Engineer: The target is a DUF2283 domain-containing protein from Chloroflexota: MAFDAGQGHREEFGRERLQVKIYWQEIRRGQRLVMDADDHEEEIGGVRLNKGVYDAFAKTFGYDPGRAVKGIATLEQAKEFVESLRPWELFEGTQDLTVEEEVRSEPT

The starting binder is this nanobody: QLQLVESGGGLVQAGGSMRLSCAASGTDDIGVMGWHRQAPGKQRELVAKILARLTKYDDSVKGRFTISRDNTKNTVYLQMNSLKVEDTAVYYCAANLSGWGIEPYWGQGTQVTVSS

Here is the predicted structure of the unmutated complex.
């Protein structure tokens, strides 16, 4: 048969394994949560200082209750809110990832 | 204002294939894009979504449907193969903007009808 069992494999989009990193990055007025999948950076959440308190959001794509909250007292609480939503887990292959401890510097 | 325009729907026999397209215009700051569908009398449900190279599919379409995106055109595609009668629905394109917008924008929908 033209596609015998020894050749019935599928291709993995040119790579053996998807490499994904999750990290916070400094930005003006706050931080953004970045998911970097094979050198493709996407903002999946963020926190920003607004009038002495923090606003936070995470991407959920439609069916979850609103995932933006305003008026959080501290940066750490706002980041904890975003991380609690685990926005990286809304996609396949990203289960059980952890957020890097170090905050990366502002992009150029 | 973000606008989403779907195309590609119509009538197809079971076992057939169809490709949906959704072009986004009005901004270049789009994050997640995807497709939902709503059959008569049912709630709208996720079919597939894409962010960069990351995807997610509803279990009922895995292996049959493929989502892809052309970022140079801000266009998302849904290739639907091995179609079944239960895939009959209005298919809606959806997109979130990058940054603060958490509610998706929706297209007007395109009907897909799979006949036995």
């Amino acid at each position: 048969m033209a596609f015998d069992a020894g050749q019935g494999h599928r291709e993995e989009f040119g790579r053996e394994r998807l490499q994904v990193k999750i990290y916070w990055q400094e930005i003006r007025r706050g931080q953004r949560l970045v998911m970097d999948a094979d050198d493709h950076e996407e903002e999946i959440g963020g926190v920003r200082l607004n009038k002495g308190v923090y606003d936070a959001f995470a991407k959920t794509f439609g069916y979850d209750p609103g995932r933006a909250v305003k008026g959080i007292a501290t940066l750490e609480q706002a980041k904890e809110f975003v991380e609690s939503l685990r926005p990286w887990e809304l996609f396949e292959g990203t289960q059980d990832l952890t957020v890097e401890e170090e905050v990366r510097s502002e992009p150029t | 204002q973000l606008q989403l325009v779907e195309s590609g729907g119509g009538l197809v026999q079971a076992g057939g294939s169809m490709r949906l397209s959704c072009a986004a215009s009005g901004t270049d700051d789009i994050g997640v894009m995807g497709w939902h569908r709503q059959a008569p009398g049912k709630q709208r449900e996720l079919v597939a979504k894409i962010l960069a190279r990351l995807t997610k599919y509803d279990d009922s379409v895995k292996g049959r449907f493929t989502i892809s995106r052309d970022n140079t055109k801000n266009t998302v595609y849904l290739q639907m193969n091995s179609l079944k009668v239960e895939d009959t629905a209005v298919y809606y394109c959806a997109a979130n903007l990058s940054g603060w917008g958490i509610e998706p924008y929706w297209g007007q929908g395109t009907q897909v009808t799979v006949s036995s």

Analyst: All structures and binding effects discussed here are computed rather than measured.

Engineer: What does Lys56 to Ile, in the binder's CDR2, do?

Analyst: It is predicted to destabilize the complex, so the start remains the baseline. Lysine rests against target Phe91, but the variant cannot be placed reliably, leaving the cause unclear.

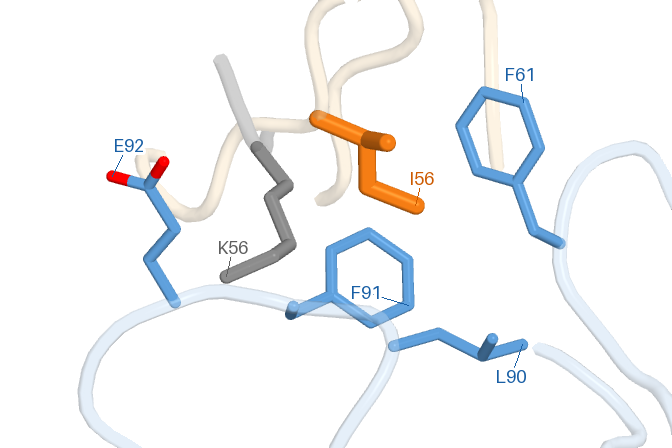
Lys56 to Ile near target Phe61 and Phe91, with the old side chain gray, the new one orange and target residues blue. Here and below, any dashes link polar atoms that lie close in one sampled model; the text follows the consensus of the predictions, so the two can differ.

Engineer: And Val32 to Ser in CDR1, with Ser98 to Lys in CDR3?

Analyst: The pair is predicted to stabilize the complex and joins the baseline. Position 32 trades nonpolar contact with target Phe61 and Phe91 for backbone and side-chain hydrogen bonds to target Glu42. Position 98 only grazes the target, at Lys59 before and Glu41 after. The hydrogen bonds may help, but neither replacement is tested alone.

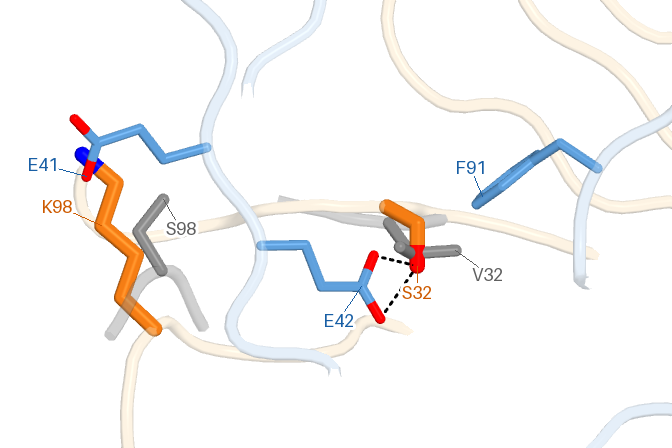
Val32 to Ser and Ser98 to Lys near target Glu41, Glu42 and Phe91, with the old binder overlaid on the new pose.

Engineer: What about Leu51 to Asp in CDR2?

Analyst: Destabilization is predicted, so leucine stays. It nestles among target Met35, Ala37, His40, Glu42 and Phe91. Aspartate keeps only Glu42 and Phe91, and binder Ser32 loses its hydrogen bonds. Repulsion between the acidic side chains probably contributes.

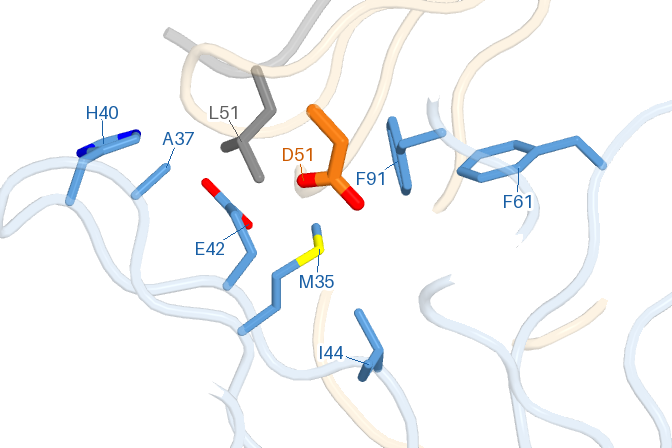
Leu51 to Asp among target Met35, Ala37, His40, Glu42 and Phe91.

Engineer: And the opposite charge, Leu51 to Lys?

Analyst: This is predicted to destabilize the complex greatly and is dropped. No reliable arrangement emerges to compare with leucine's. Since both charges fare worse, this site seems to prefer a hydrophobic side chain.

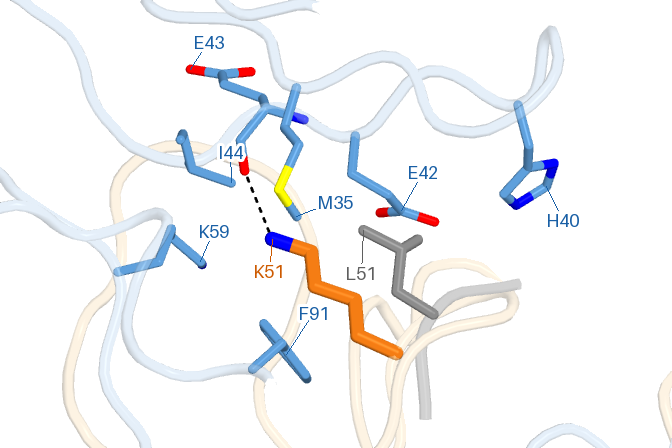
Leu51 to Lys near target Met35, Glu42 and Phe91.

Engineer: How does Leu54 to Ala fare in the same loop?

Analyst: The predicted complex is less stable, so Leu54 remains. Leucine reaches target Leu18, Val20, Ala37, Phe91 and Thr94. Alanine reaches only Phe91, probably leaving this largely nonpolar patch poorly covered.

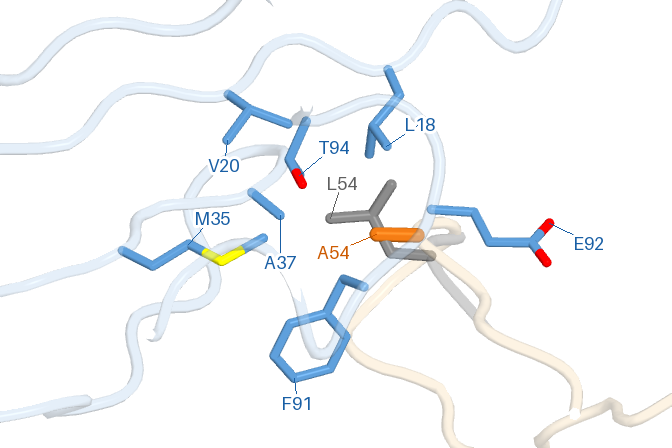
Leu54 to Ala beside target Leu18, Val20, Ala37, Phe91 and Thr94.

Engineer: What happens next door with Thr55 to Pro?

Analyst: It is predicted to destabilize the complex and is set aside. The backbone hydrogen bond to target Glu92 survives, and binder Gly101 gains one to target Glu43. However, binder Leu54 loses target Val20, Ala37 and Thr94, suggesting that the rigid proline displaces its neighbor.

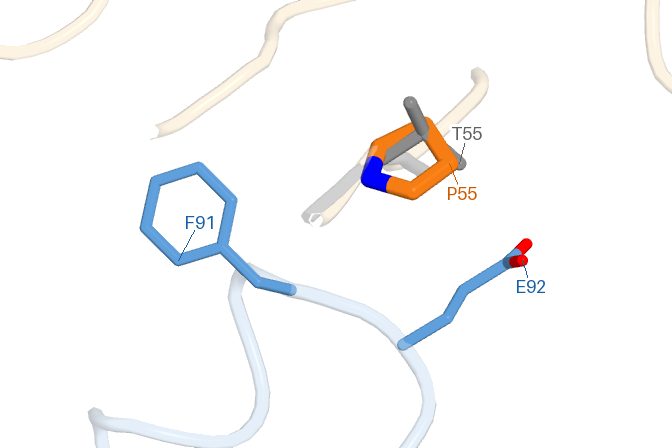
Thr55 to Pro beside target Phe91 and Glu92.

Engineer: What of Arg53 to Phe with Lys56 to Thr, both in CDR2?

Analyst: Predicted stability is about the same, and the baseline holds. Phe53 gives up a salt bridge to target Asp38 but lies against target Leu18, Val20, Ala37 and Asp38. Thr56 loses target Phe61 and Glu92 while hydrogen bonding to the backbone of target Leu90. Gains and losses may cancel.

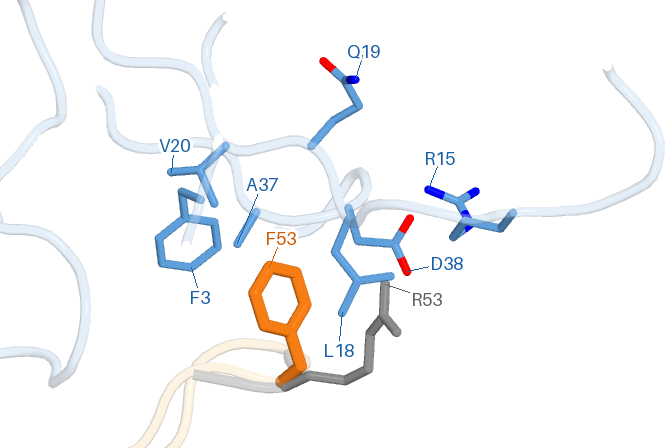
Arg53 to Phe near target Leu18, Val20, Ala37 and Asp38.

Engineer: And Ala52 to Lys with Arg53 to Leu, in that loop?

Analyst: Together they are predicted to destabilize the complex, so neither is kept. Lys52 adds target Leu18 and Asp38 to alanine's contacts with Ala37 and His40. Leu53 merely brushes target Leu18 and cannot form the Asp38 salt bridge. That bridge also disappears in the previous trial, so its loss is an incomplete explanation.

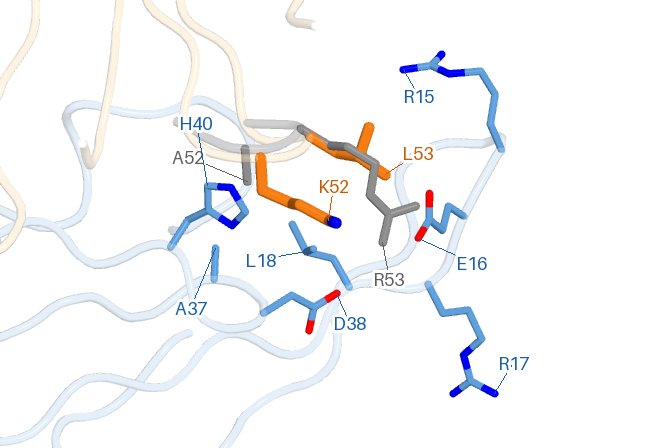
Ala52 to Lys and Arg53 to Leu near target Leu18, Ala37, Asp38 and His40.

Engineer: What does Trp100 to Glu do in CDR3?

Analyst: It leaves predicted stability essentially unchanged, and tryptophan stays. Trp100 covers target Gly46, Val47, Arg48 and Phe57 and makes a backbone hydrogen bond to target Glu43, which glutamate only skims. The contacts do not explain why losing so much costs so little.

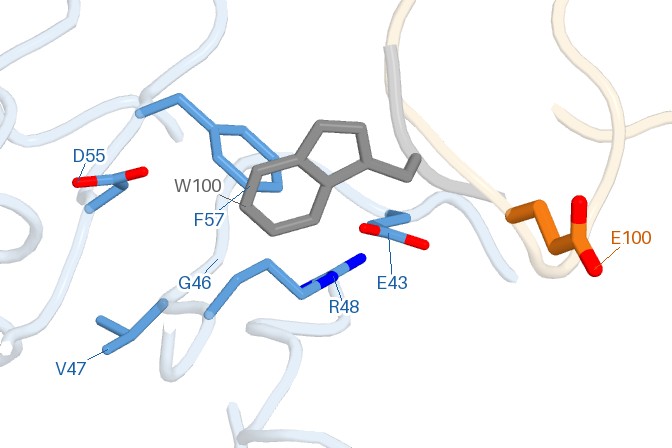
Trp100 to Glu near target Glu43, Arg48 and Phe57.

Engineer: Back in CDR2, how about Lys56 to Gly?

Analyst: This replacement is predicted to stabilize the complex and enters the baseline. Lysine's contacts with target Phe61, Leu90 and Glu92 fade, and the binder shifts. Its Gly99 backbone now bonds to target Arg32 and its Ile102 meets target Glu43, although losses include the salt bridge from binder Lys62 to target Glu92. Glycine's small size or flexibility may permit a fit that larger residues prevent.

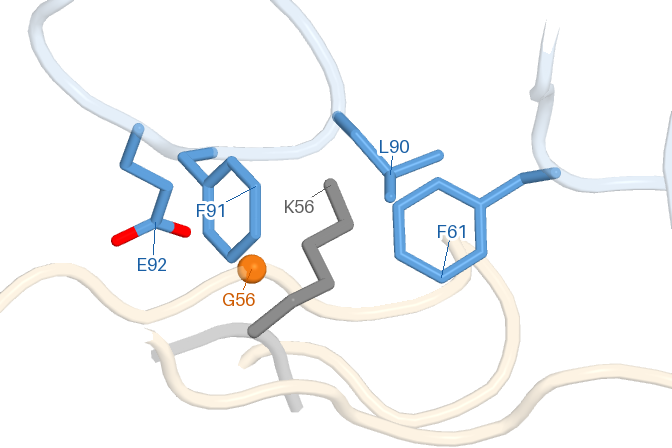
Lys56 to Gly near target Phe61, Leu90, Phe91 and Glu92.

Engineer: And Leu54 to Val in CDR2, with Gly99 to Val in CDR3?

Analyst: The prediction is a destabilized complex, so both are discarded. Val54 still meets target Leu18 and Phe91. Val99 loses the backbone bond to target Arg32, and binder Ile102 leaves target Glu43 and Phe57. CDR3 may be disturbed, though either replacement could be responsible.

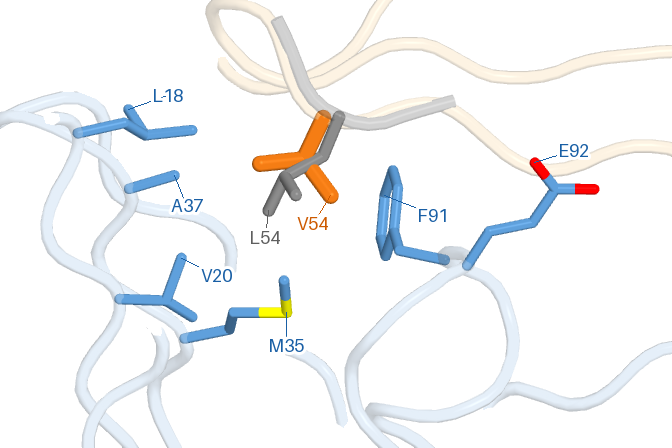
Leu54 to Val near target Leu18 and Phe91.

Engineer: What about Tyr57 to Val in CDR2, with Ile102 to Phe in CDR3?

Analyst: They are predicted to stabilize the complex, and both carry forward. Position 57 hardly engages the target either way. Where Ile102 meets target Glu43 and Phe57, phenylalanine spreads over target Phe57, Ala58, Lys59 and Pro65. A broad ring plausibly suits that surface, although this trial does not separate the replacements.

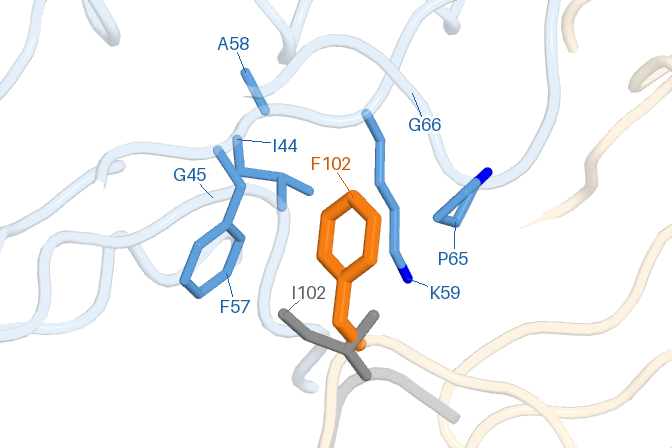
Ile102 to Phe beside target Phe57, Ala58, Lys59 and Pro65.

Engineer: How does Gly31 to Ala fare in CDR1?

Analyst: A more stable complex is predicted, making this the baseline. Glycine scarcely reaches target His40, whereas alanine sits against it. Binder Asn96 and Lys98 also gain contact with target Glu42 and His40, respectively, and binder Gly99 bonds backbone to backbone with target Glu41. The added methyl may help seat both loops.

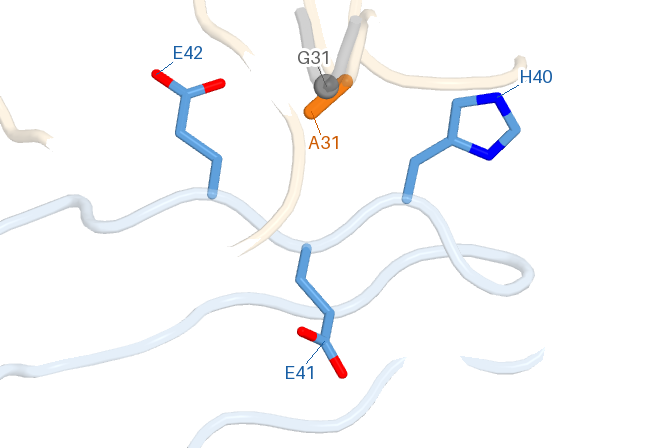
Gly31 to Ala beside target His40, Glu41 and Glu42.

Engineer: And Leu51 to Ile with Thr55 to Ser, in CDR2?

Analyst: Little changes in predicted stability, so neither is adopted. Isoleucine loses target Met35 but retains Ala37, His40 and Phe91, consistent with a hydrophobic preference. Serine preserves the backbone bond to target Glu92.

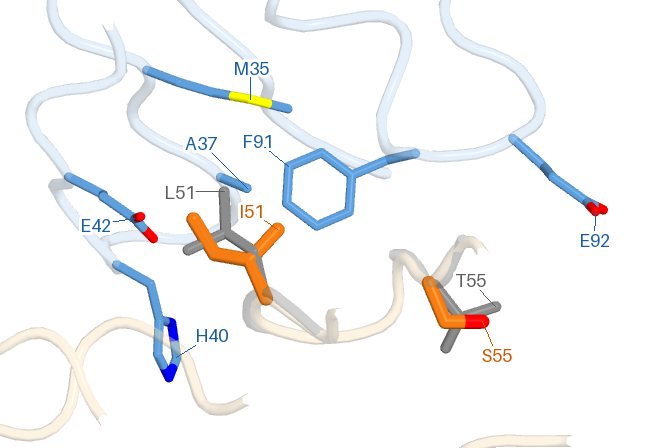
Leu51 to Ile and Thr55 to Ser near target Met35, His40, Phe91 and Glu92.

Engineer: What does the CDR2 reversal, Val57 to Tyr, do?

Analyst: It is predicted to be roughly neutral, and valine stays. Both residues only graze target Phe61 and Leu90, with tyrosine also brushing Glu92. This points to Phe102 as the source of the earlier pair's gain.

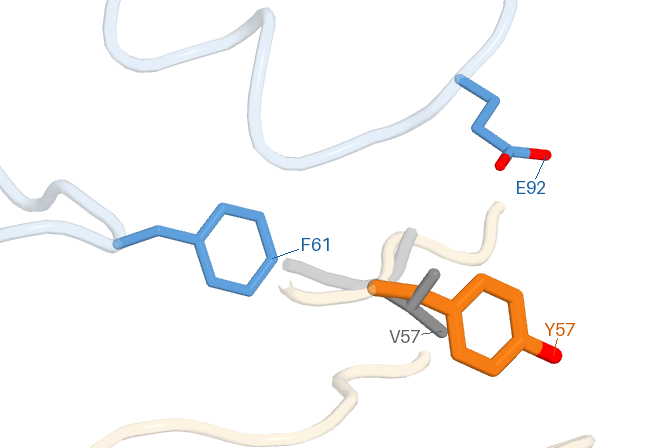
Val57 to Tyr near target Phe61 and Glu92.

Engineer: And Arg53 to Lys with Thr55 to Met, also in CDR2?

Analyst: The complex is predicted to be about as stable, so the baseline stands. Lysine keeps the charge but loosens arginine's contact with target Glu16 and Leu18. Methionine retains the bond to target Glu92, which uses only backbone atoms.

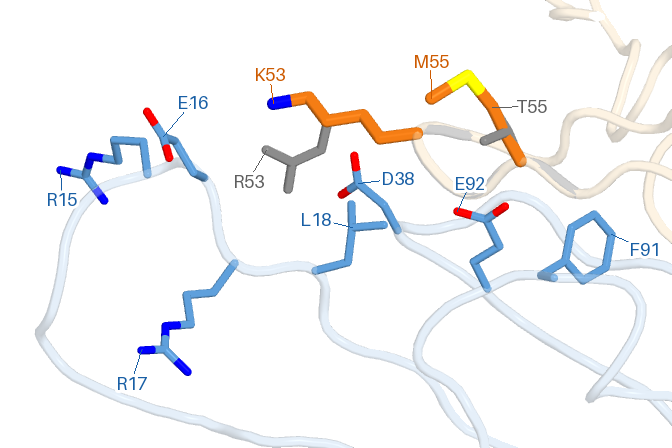
Arg53 to Lys and Thr55 to Met near target Glu16, Leu18 and Glu92.

Engineer: Which design is best overall?

Analyst: The one combining Gly31 to Ala, Val32 to Ser, Lys56 to Gly, Tyr57 to Val, Ser98 to Lys and Ile102 to Phe. Its complex is predicted to be far more stable than the starting one, with a confidently modelled interface. Its sequence is: QLQLVESGGGLVQAGGSMRLSCAASGTDDIASMGWHRQAPGKQRELVAKILARLTGVDDSVKGRFTISRDNTKNTVYLQMNSLKVEDTAVYYCAANLKGWGFEPYWGQGTQVTVSS

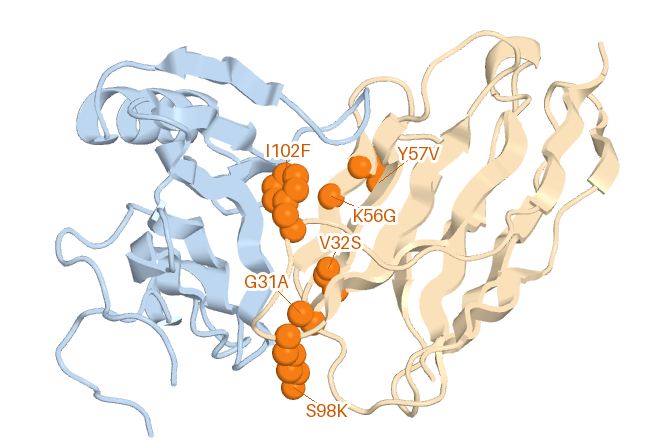
The whole final complex, with the target pale blue, the binder pale orange and side chains that differ from the start as orange spheres.

Engineer: What does this target want from a binder?

Analyst: The predictions favor substantial hydrophobic side chains at binder positions 51 and 54, around target Phe91, and an aromatic ring at 102, against target Phe57 and Pro65. They also favor small residues elsewhere: alanine at 31 against target His40, glycine at 56 and, though tested only alongside Lys98, serine at 32 bonding to target Glu42.

Binder positions 53, 55, 57 and 100 appear to tolerate some variety, with 55 holding target Glu92 through its backbone. The predictions argue against charge at 51, alanine at 54, proline at 55 and isoleucine at 56, and against pairing Lys52 with Leu53 or Val54 with Val99.